The target is a matrixin family metalloprotease from Vulcanisaeta, possibly just one domain of it: MVFTKRLRGEQSLYHLRILKEVLHELGHSFGLDHCADPRCVMYFSNTIEDTDRKGPGYCQRCMARLRSLLR

The starting binder is an antibody Fv: VH: QVQLVQSGAELKKPGSSVKVSCKASGYSYSYSYINWVKQAPGQGLEWIGRIETYYGKTHYNQDFKDKATLTVDKSTNTAYMELSSLRSEDTAVYYCARDSLYGAEDWGQGTLVTVSS VL: DIQMTQSPSTLSASVGDRVTITCKASENIDGVLSWYQQKPGKAPKLLIYGADNLQTGVPSRFSGSGSGTDFTLTISSLQPDDFATYYCGQDLRYSLTFGQGTKVEVK

The site combines target loops, including D33 to P38, Y43 and F44, with a helical stretch from Q60 to S68. Binder residues are marked HC (heavy chain) or LC (light chain), unmarked residues belong to the target, and numbering is sequential along each chain. All structures and binding effects here are predictions from computer models, not measurements.

## Step 1: HC S100G

HC S100, in CDR-H3, only grazes A36. With glycine there, the design ties with the start in silico and is not kept. Glycine brushes A36 and R61, so the serine side chain seems to add little.

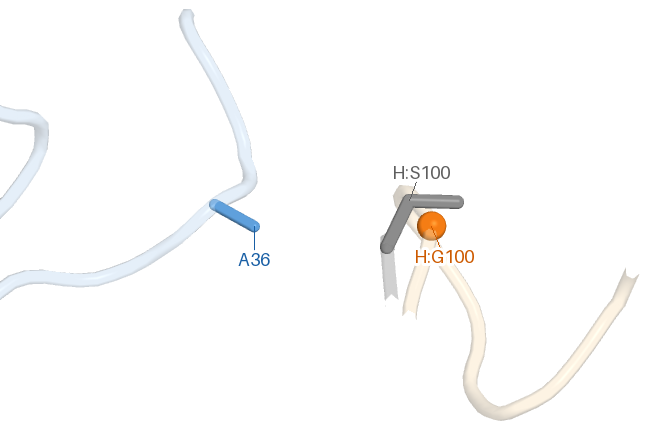
HC S100G beside A36, with the old side chain gray, the new one orange and target residues blue. Throughout, dashed lines are the polar contacts of just the one model drawn; a bond that most other predictions lack is treated as absent in the text.

## Step 2: HC Y33N, LC R93Q

HC Y33 (CDR-H1) hydrogen-bonds to the H34 backbone, and LC R93 (CDR-L3) to S68. Computed performance is level, so the start stays. Asparagine barely reaches A36 and glutamine barely reaches S68, suggesting that neither hydrogen bond is essential.

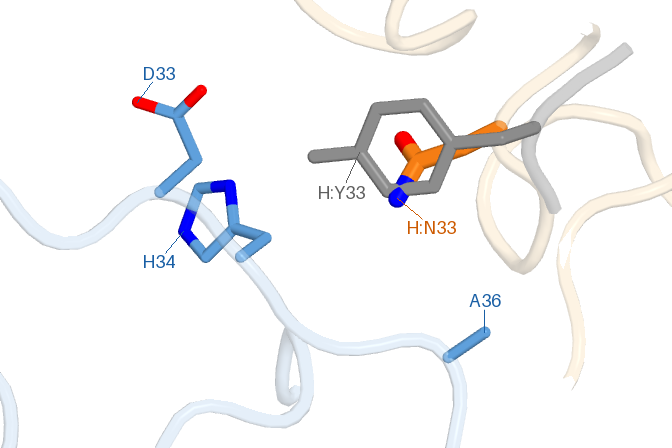
HC Y33N with D33, H34 and A36.

## Step 3: HC D99E, HC L101P, LC D30Y

In CDR-H3, HC D99 forms a salt bridge with R61 and HC L101 rests on D37. LC D30 (CDR-L1) touches A64 and pairs with R67. The trio makes no clear difference in silico and is set aside.

Glutamate keeps its salt bridge, proline adds a backbone hydrogen bond to R61, and tyrosine trades charge pairing for packing on A64, R67 and S68. Gains and losses may cancel.

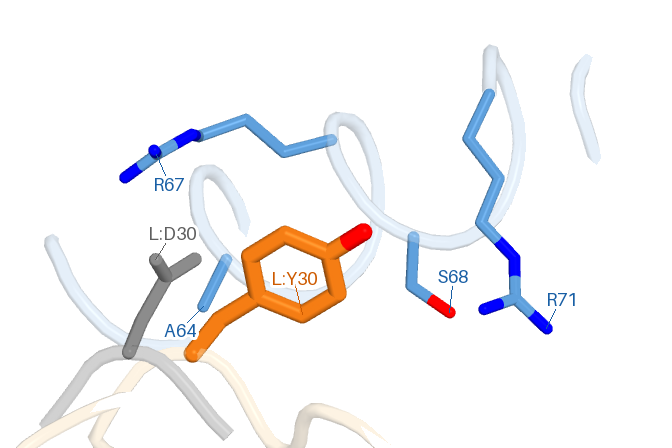
LC D30Y with A64, R67, S68 and R71.

## Step 4: HC Y33R

Arginine replaces the tyrosine that bonds to the H34 backbone. The design underperforms badly in silico and is rejected. The model cannot place it reliably on the target. Since asparagine is tolerated, the trouble is probably arginine's length or charge rather than the missing bond.

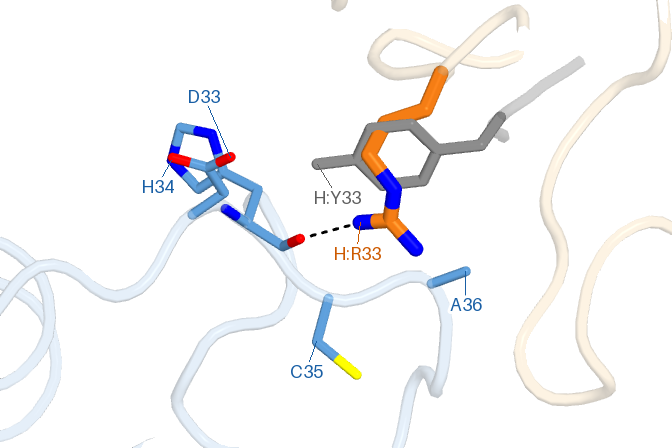
HC Y33R with D33, H34, C35 and A36.

## Step 5: HC Y29S, LC N53K

HC Y29 (CDR-H1) lies against P38, while LC N53 (CDR-L2) hardly touches Q60. Together the mutations outperform the start in silico, giving a new best design so far.

Serine leaves P38 and just grazes Y43, while lysine hydrogen-bonds to Q60. Lysine's longer reach is a plausible source of the gain, though neither mutation is tested alone.

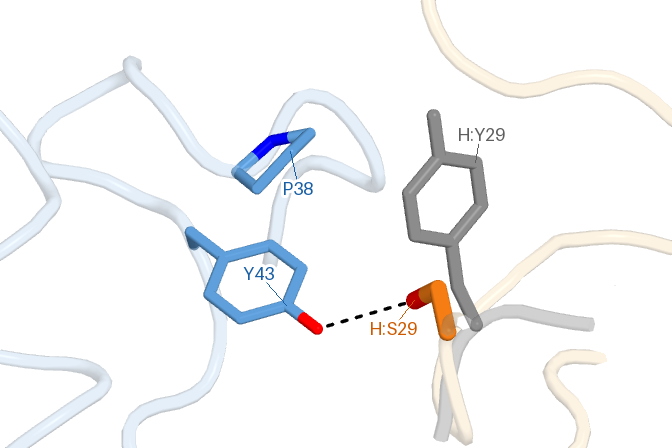
HC Y29S with P38 and Y43.

## Step 6: HC Y31M

HC Y31 (CDR-H1) nestles against H34, C35, Y43 and F44. Methionine matches the best design so far in silico and is not adopted. It packs against H34, A36 and F44, so a flexible hydrophobic chain can apparently stand in for the ring.

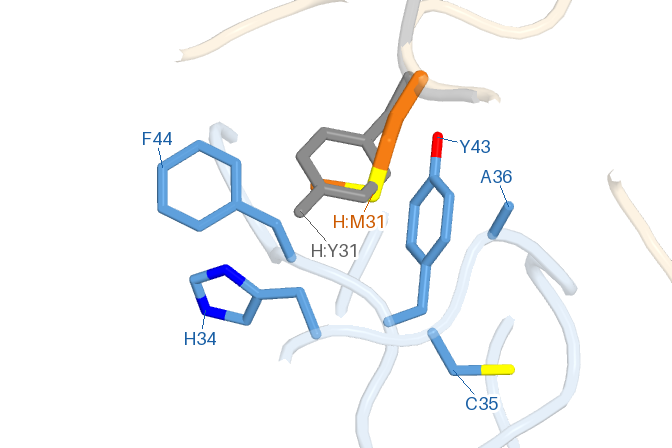
HC Y31M with H34, C35, A36, Y43 and F44.

## Step 7: HC S29T, HC Y54V, LC L92I

HC S29 grazes Y43, and HC Y54 (CDR-H2) leans on F44. LC L92 (CDR-L3) covers A64, R65 and S68, with a backbone hydrogen bond to R65. The computed result is a draw, and nothing is kept.

Threonine and valine make no lasting contact, while isoleucine preserves leucine's. HC Y54 may be dispensable because other rings still cover F44.

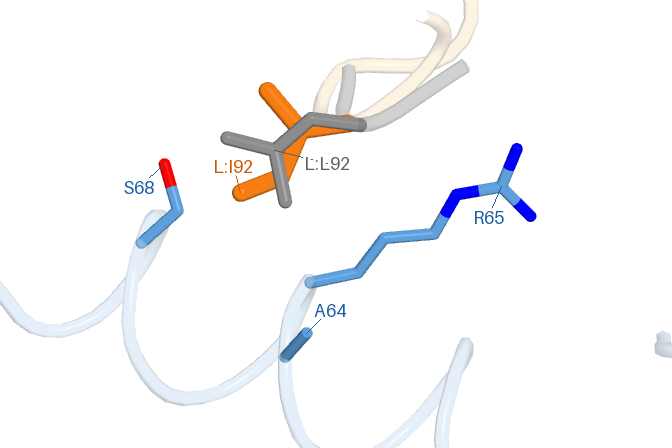
LC L92I with A64, R65 and S68.

## Step 8: HC Y33A, LC Y94T

HC Y33 bonds to the H34 backbone and rests on A36. LC Y94 (CDR-L3) bonds to the D33 backbone and packs against D33 and R65. In silico this pair underperforms by a wide margin and is discarded.

No dependable bound arrangement emerges. Removing two rings may leave the neighboring D33 and H34 unsupported, but the blame cannot be divided.

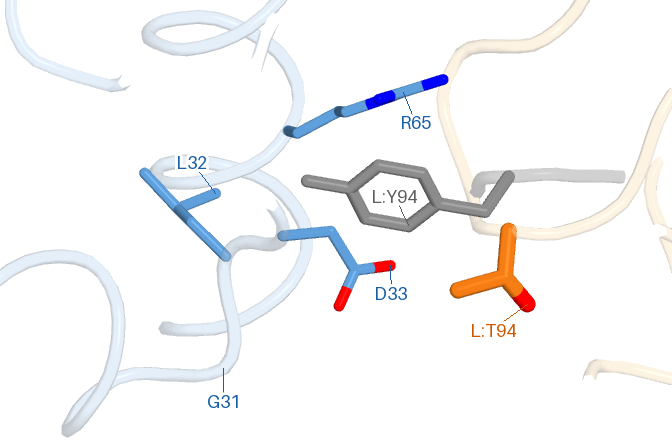
LC Y94T with G31, L32, D33 and R65.

## Step 9: HC L101G

HC L101 presses its hydrophobic side chain against the acidic D37. Glycine outperforms it in silico and joins the best design so far. The packing disappears, and the glycine backbone hydrogen-bonds to R61. Less bulk and more flexibility probably let CDR-H3 settle against this polar surface.

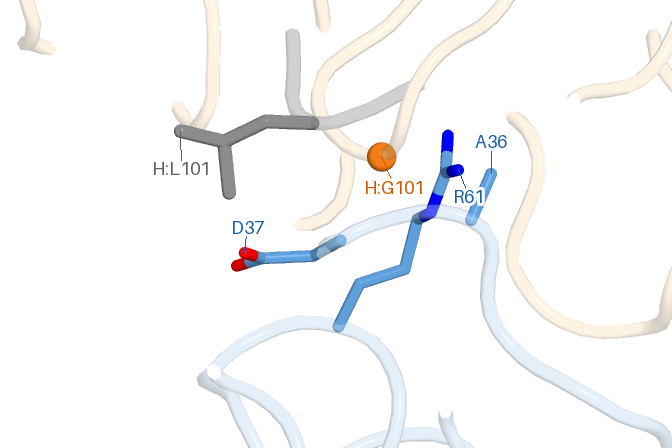
HC L101G with A36, D37 and R61.

## Step 10: HC S29Y, HC S32Y, HC Y55F

In CDR-H1, HC S29 skims Y43 and HC S32 skims A36, while HC Y55 (CDR-H2) packs against F44. The combination outperforms the best design so far in silico, and all three are carried forward.

The restored HC Y29 covers P38 and R53, HC Y32 still only skims A36, and HC F55 stays on F44. HC Y54 also gains contact with N46. Broader aromatic packing may explain the shared gain.

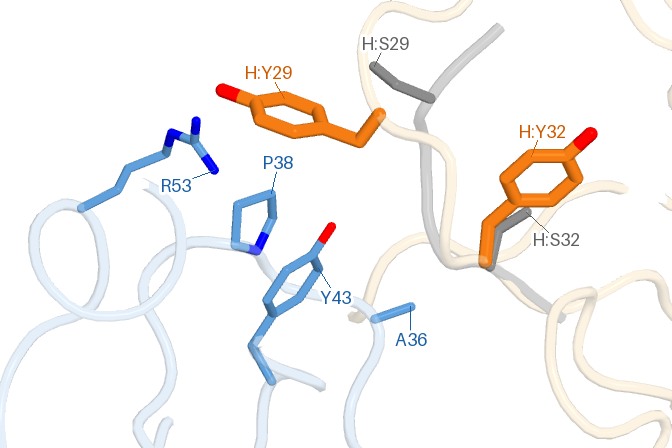
HC S29Y and HC S32Y with A36, P38, Y43 and R53.

## Step 11: HC G101P, LC D30Y

HC G101 now lightly touches C35, A36, D37 and R61, while LC D30 contacts A64 and pairs with R67. This variant underperforms in silico and is dropped.

Proline packs on D37, and tyrosine spreads over A64, R67 and S68 without the salt bridge. Backbone hydrogen bonds from HC S100 to D37 and from LC G50 to Q60 also vanish. Either mutation could be responsible.

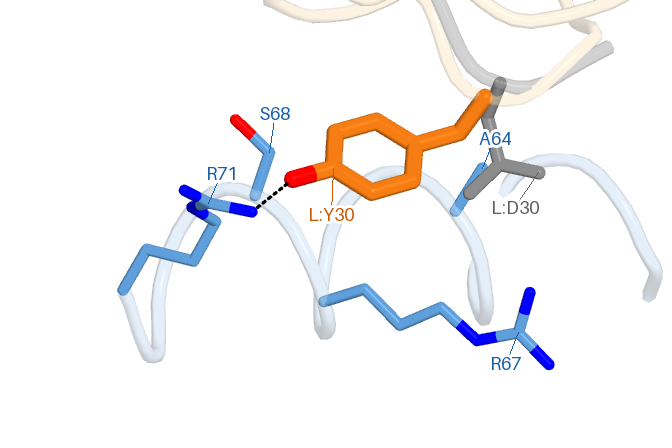
LC D30Y with A64, R67, S68 and R71.

## Step 12: HC R50D, LC R93S

HC R50 (CDR-H2) sits near the similarly charged R65, and LC R93 hydrogen-bonds to S68. Performance in silico barely moves, so neither mutation stays.

Both new residues lose steady contact with the target. Any relief from repulsion may be offset because LC D91 loses its salt bridge with R65.

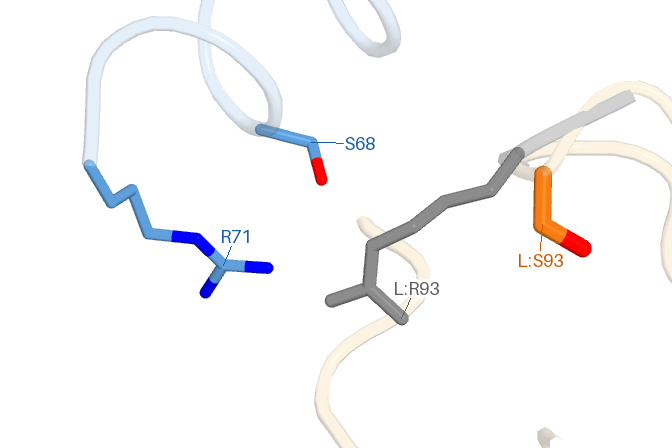
LC R93S with S68 and R71.

## Step 13: HC K57L, HC S100K, LC Y94D

HC K57 (CDR-H2) forms a salt bridge with D33, and HC S100 bonds backbone to backbone with D37. LC Y94 bonds to the D33 backbone and lies against D33 and R65. The set underperforms in silico and is not kept.

HC K100 retains the backbone bond, but leucine loses D33. LC D94 pairs with R65 while bringing negative charge close to D33. That target aspartate thus loses a partner and gains a repelling neighbor, a likely cost.

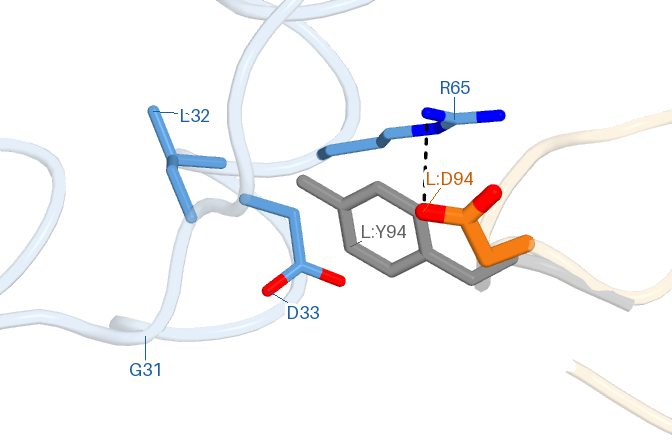
LC Y94D with G31, L32, D33 and R65.

## Step 14: HC Y31F, HC Y32N, LC L92Q

HC Y31 contacts H34, C35, A36, Y43 and F44, and HC Y32 grazes A36. LC L92 covers A64, R65 and S68. The best design so far stands, as this one underperforms in silico.

Phenylalanine gives up C35 and A36 but adds a backbone hydrogen bond to Y43. Asparagine makes no steady contact, glutamine keeps leucine's contacts, and LC G50 loses its bond to Q60. These mixed changes identify no single cause.

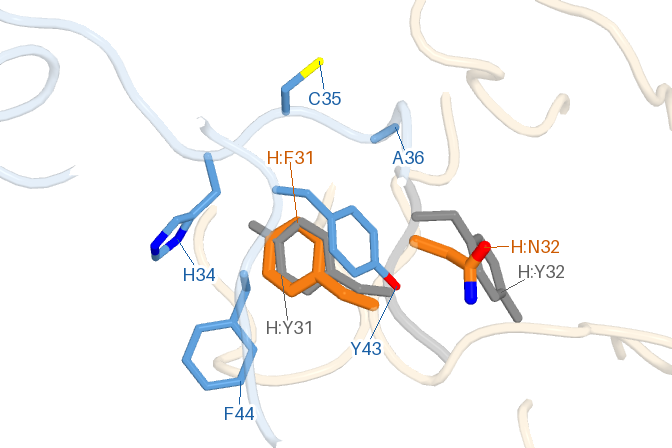
HC Y31F and HC Y32N with H34, C35, A36, Y43 and F44.

## Step 15: HC Y27S, LC L92Y, LC Y94K

HC Y27 (CDR-H1) brushes A36 and P38. LC L92 and LC Y94 both pack against R65 and hydrogen-bond to R65 and D33, respectively. In silico the mutant underperforms, and it is set aside.

Serine loses contact, and LC Y92 keeps only A64 and S68. Lysine pairs with D33 and bonds to the G31 backbone. Neither LC position now holds R65, which may outweigh the new salt bridge, and HC S100 loses its bond to D37.

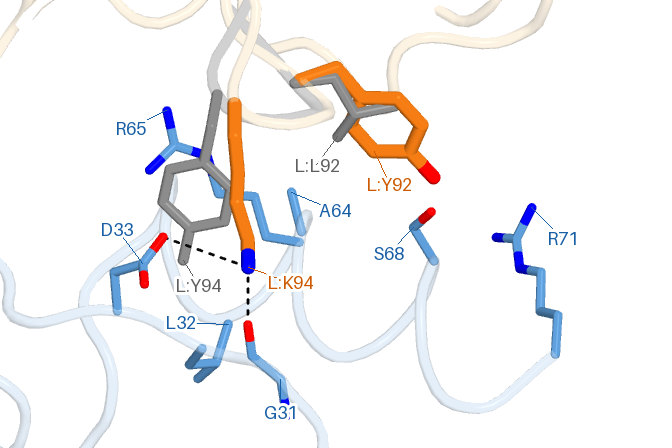
LC L92Y and LC Y94K with G31, L32, D33, A64, R65, S68 and R71.

## Step 16: HC Y29F, HC S100G, LC R93K

HC Y29 covers P38 and R53, HC S100 bonds to the D37 backbone, and LC R93 bonds to S68. These mutations underperform in silico and are rejected.

Phenylalanine has no steady contact, and glycine and lysine only graze the target. HC S100G is neutral in step 1, but there it has no D37 bond to lose, so context may matter.

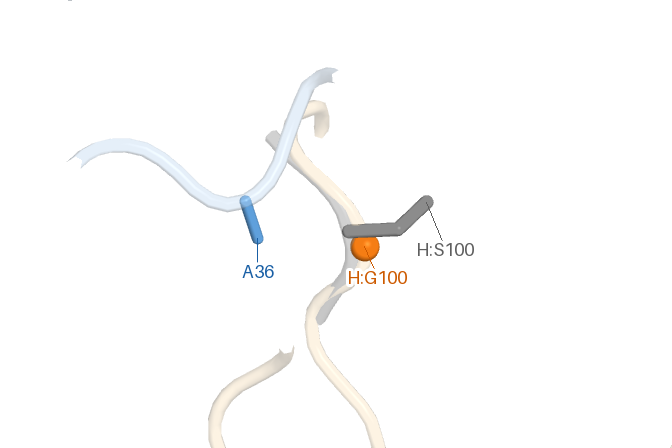
HC S100G beside A36.

## Step 17: HC Y27F

HC Y27 makes only glancing contact with A36 and P38. Phenylalanine holds even in silico and is not adopted. It makes no steady contact, consistent with a peripheral position.

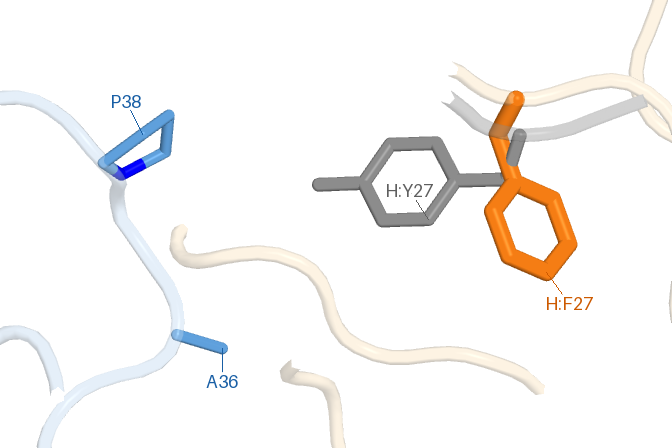
HC Y27F with A36 and P38.

## Step 18: HC G101P

HC G101 sits lightly against C35, A36, D37 and R61. Proline alone underperforms in silico, so glycine stays.

Proline packs on D37, and HC S100 swaps its backbone bond with D37 for one with R61. LC G50 loses Q60, and HC R50 ends up near the positive R61. These changes echo step 11, suggesting that proline suffices for that decline. With leucine also trailing glycine, this spot seems to disfavor bulk.

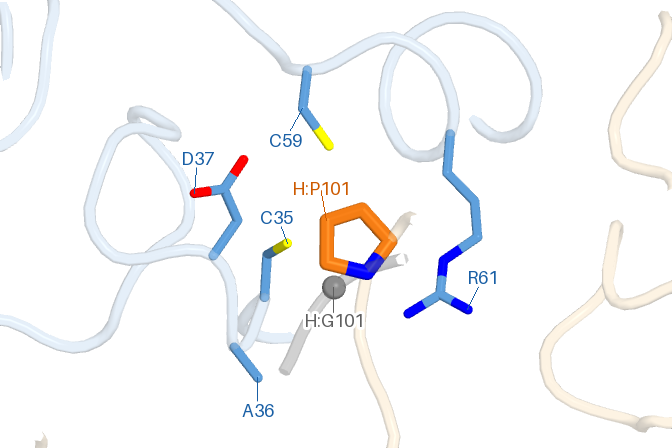
HC G101P with C35, A36, D37, C59 and R61.

## The resulting design

The best design overall comes from step 10: VH: QVQLVQSGAELKKPGSSVKVSCKASGYSYSYYYINWVKQAPGQGLEWIGRIETYFGKTHYNQDFKDKATLTVDKSTNTAYMELSSLRSEDTAVYYCARDSGYGAEDWGQGTLVTVSS VL: DIQMTQSPSTLSASVGDRVTITCKASENIDGVLSWYQQKPGKAPKLLIYGADKLQTGVPSRFSGSGSGTDFTLTISSLQPDDFATYYCGQDLRYSLTFGQGTKVEVK

It differs from the start by HC S32Y, HC Y55F, HC L101G and LC N53K. It outperforms the start by a large margin in silico, though confidence in its modelled interface is only moderate.

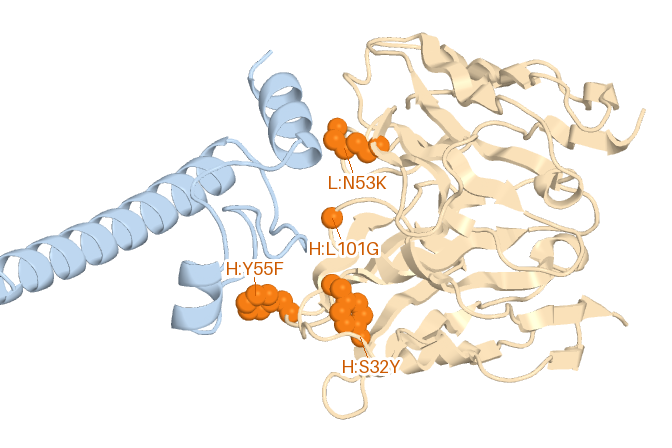
The final complex, with the target pale blue, the binder pale orange and side chains that differ from the start as orange spheres.

## What this target wants

On the target's loops, the predictions favor broad packing: tyrosine at HC 29 over P38, a ring or methionine at HC 31 by H34 and F44, and a ring at HC 55 on F44. They favor glycine at HC 101, with the HC S100 backbone meeting D37. D33 is held by the positive HC K57 and by hydrogen bonds from HC H59 and LC Y94.

Along the helix, the favored design meets R61, R65 and R67 with the acids HC D99, LC D91 and LC D30. It also has leucine at LC 92, where isoleucine appears acceptable, and lysine at LC 53 reaching Q60. Much of this is inferred from contacts or grouped mutations.

The predictions argue most directly against arginine at HC 33 and leucine or proline at HC 101. Replacing LC Y94 also looks risky, since every design that does so underperforms, although each carries other mutations too.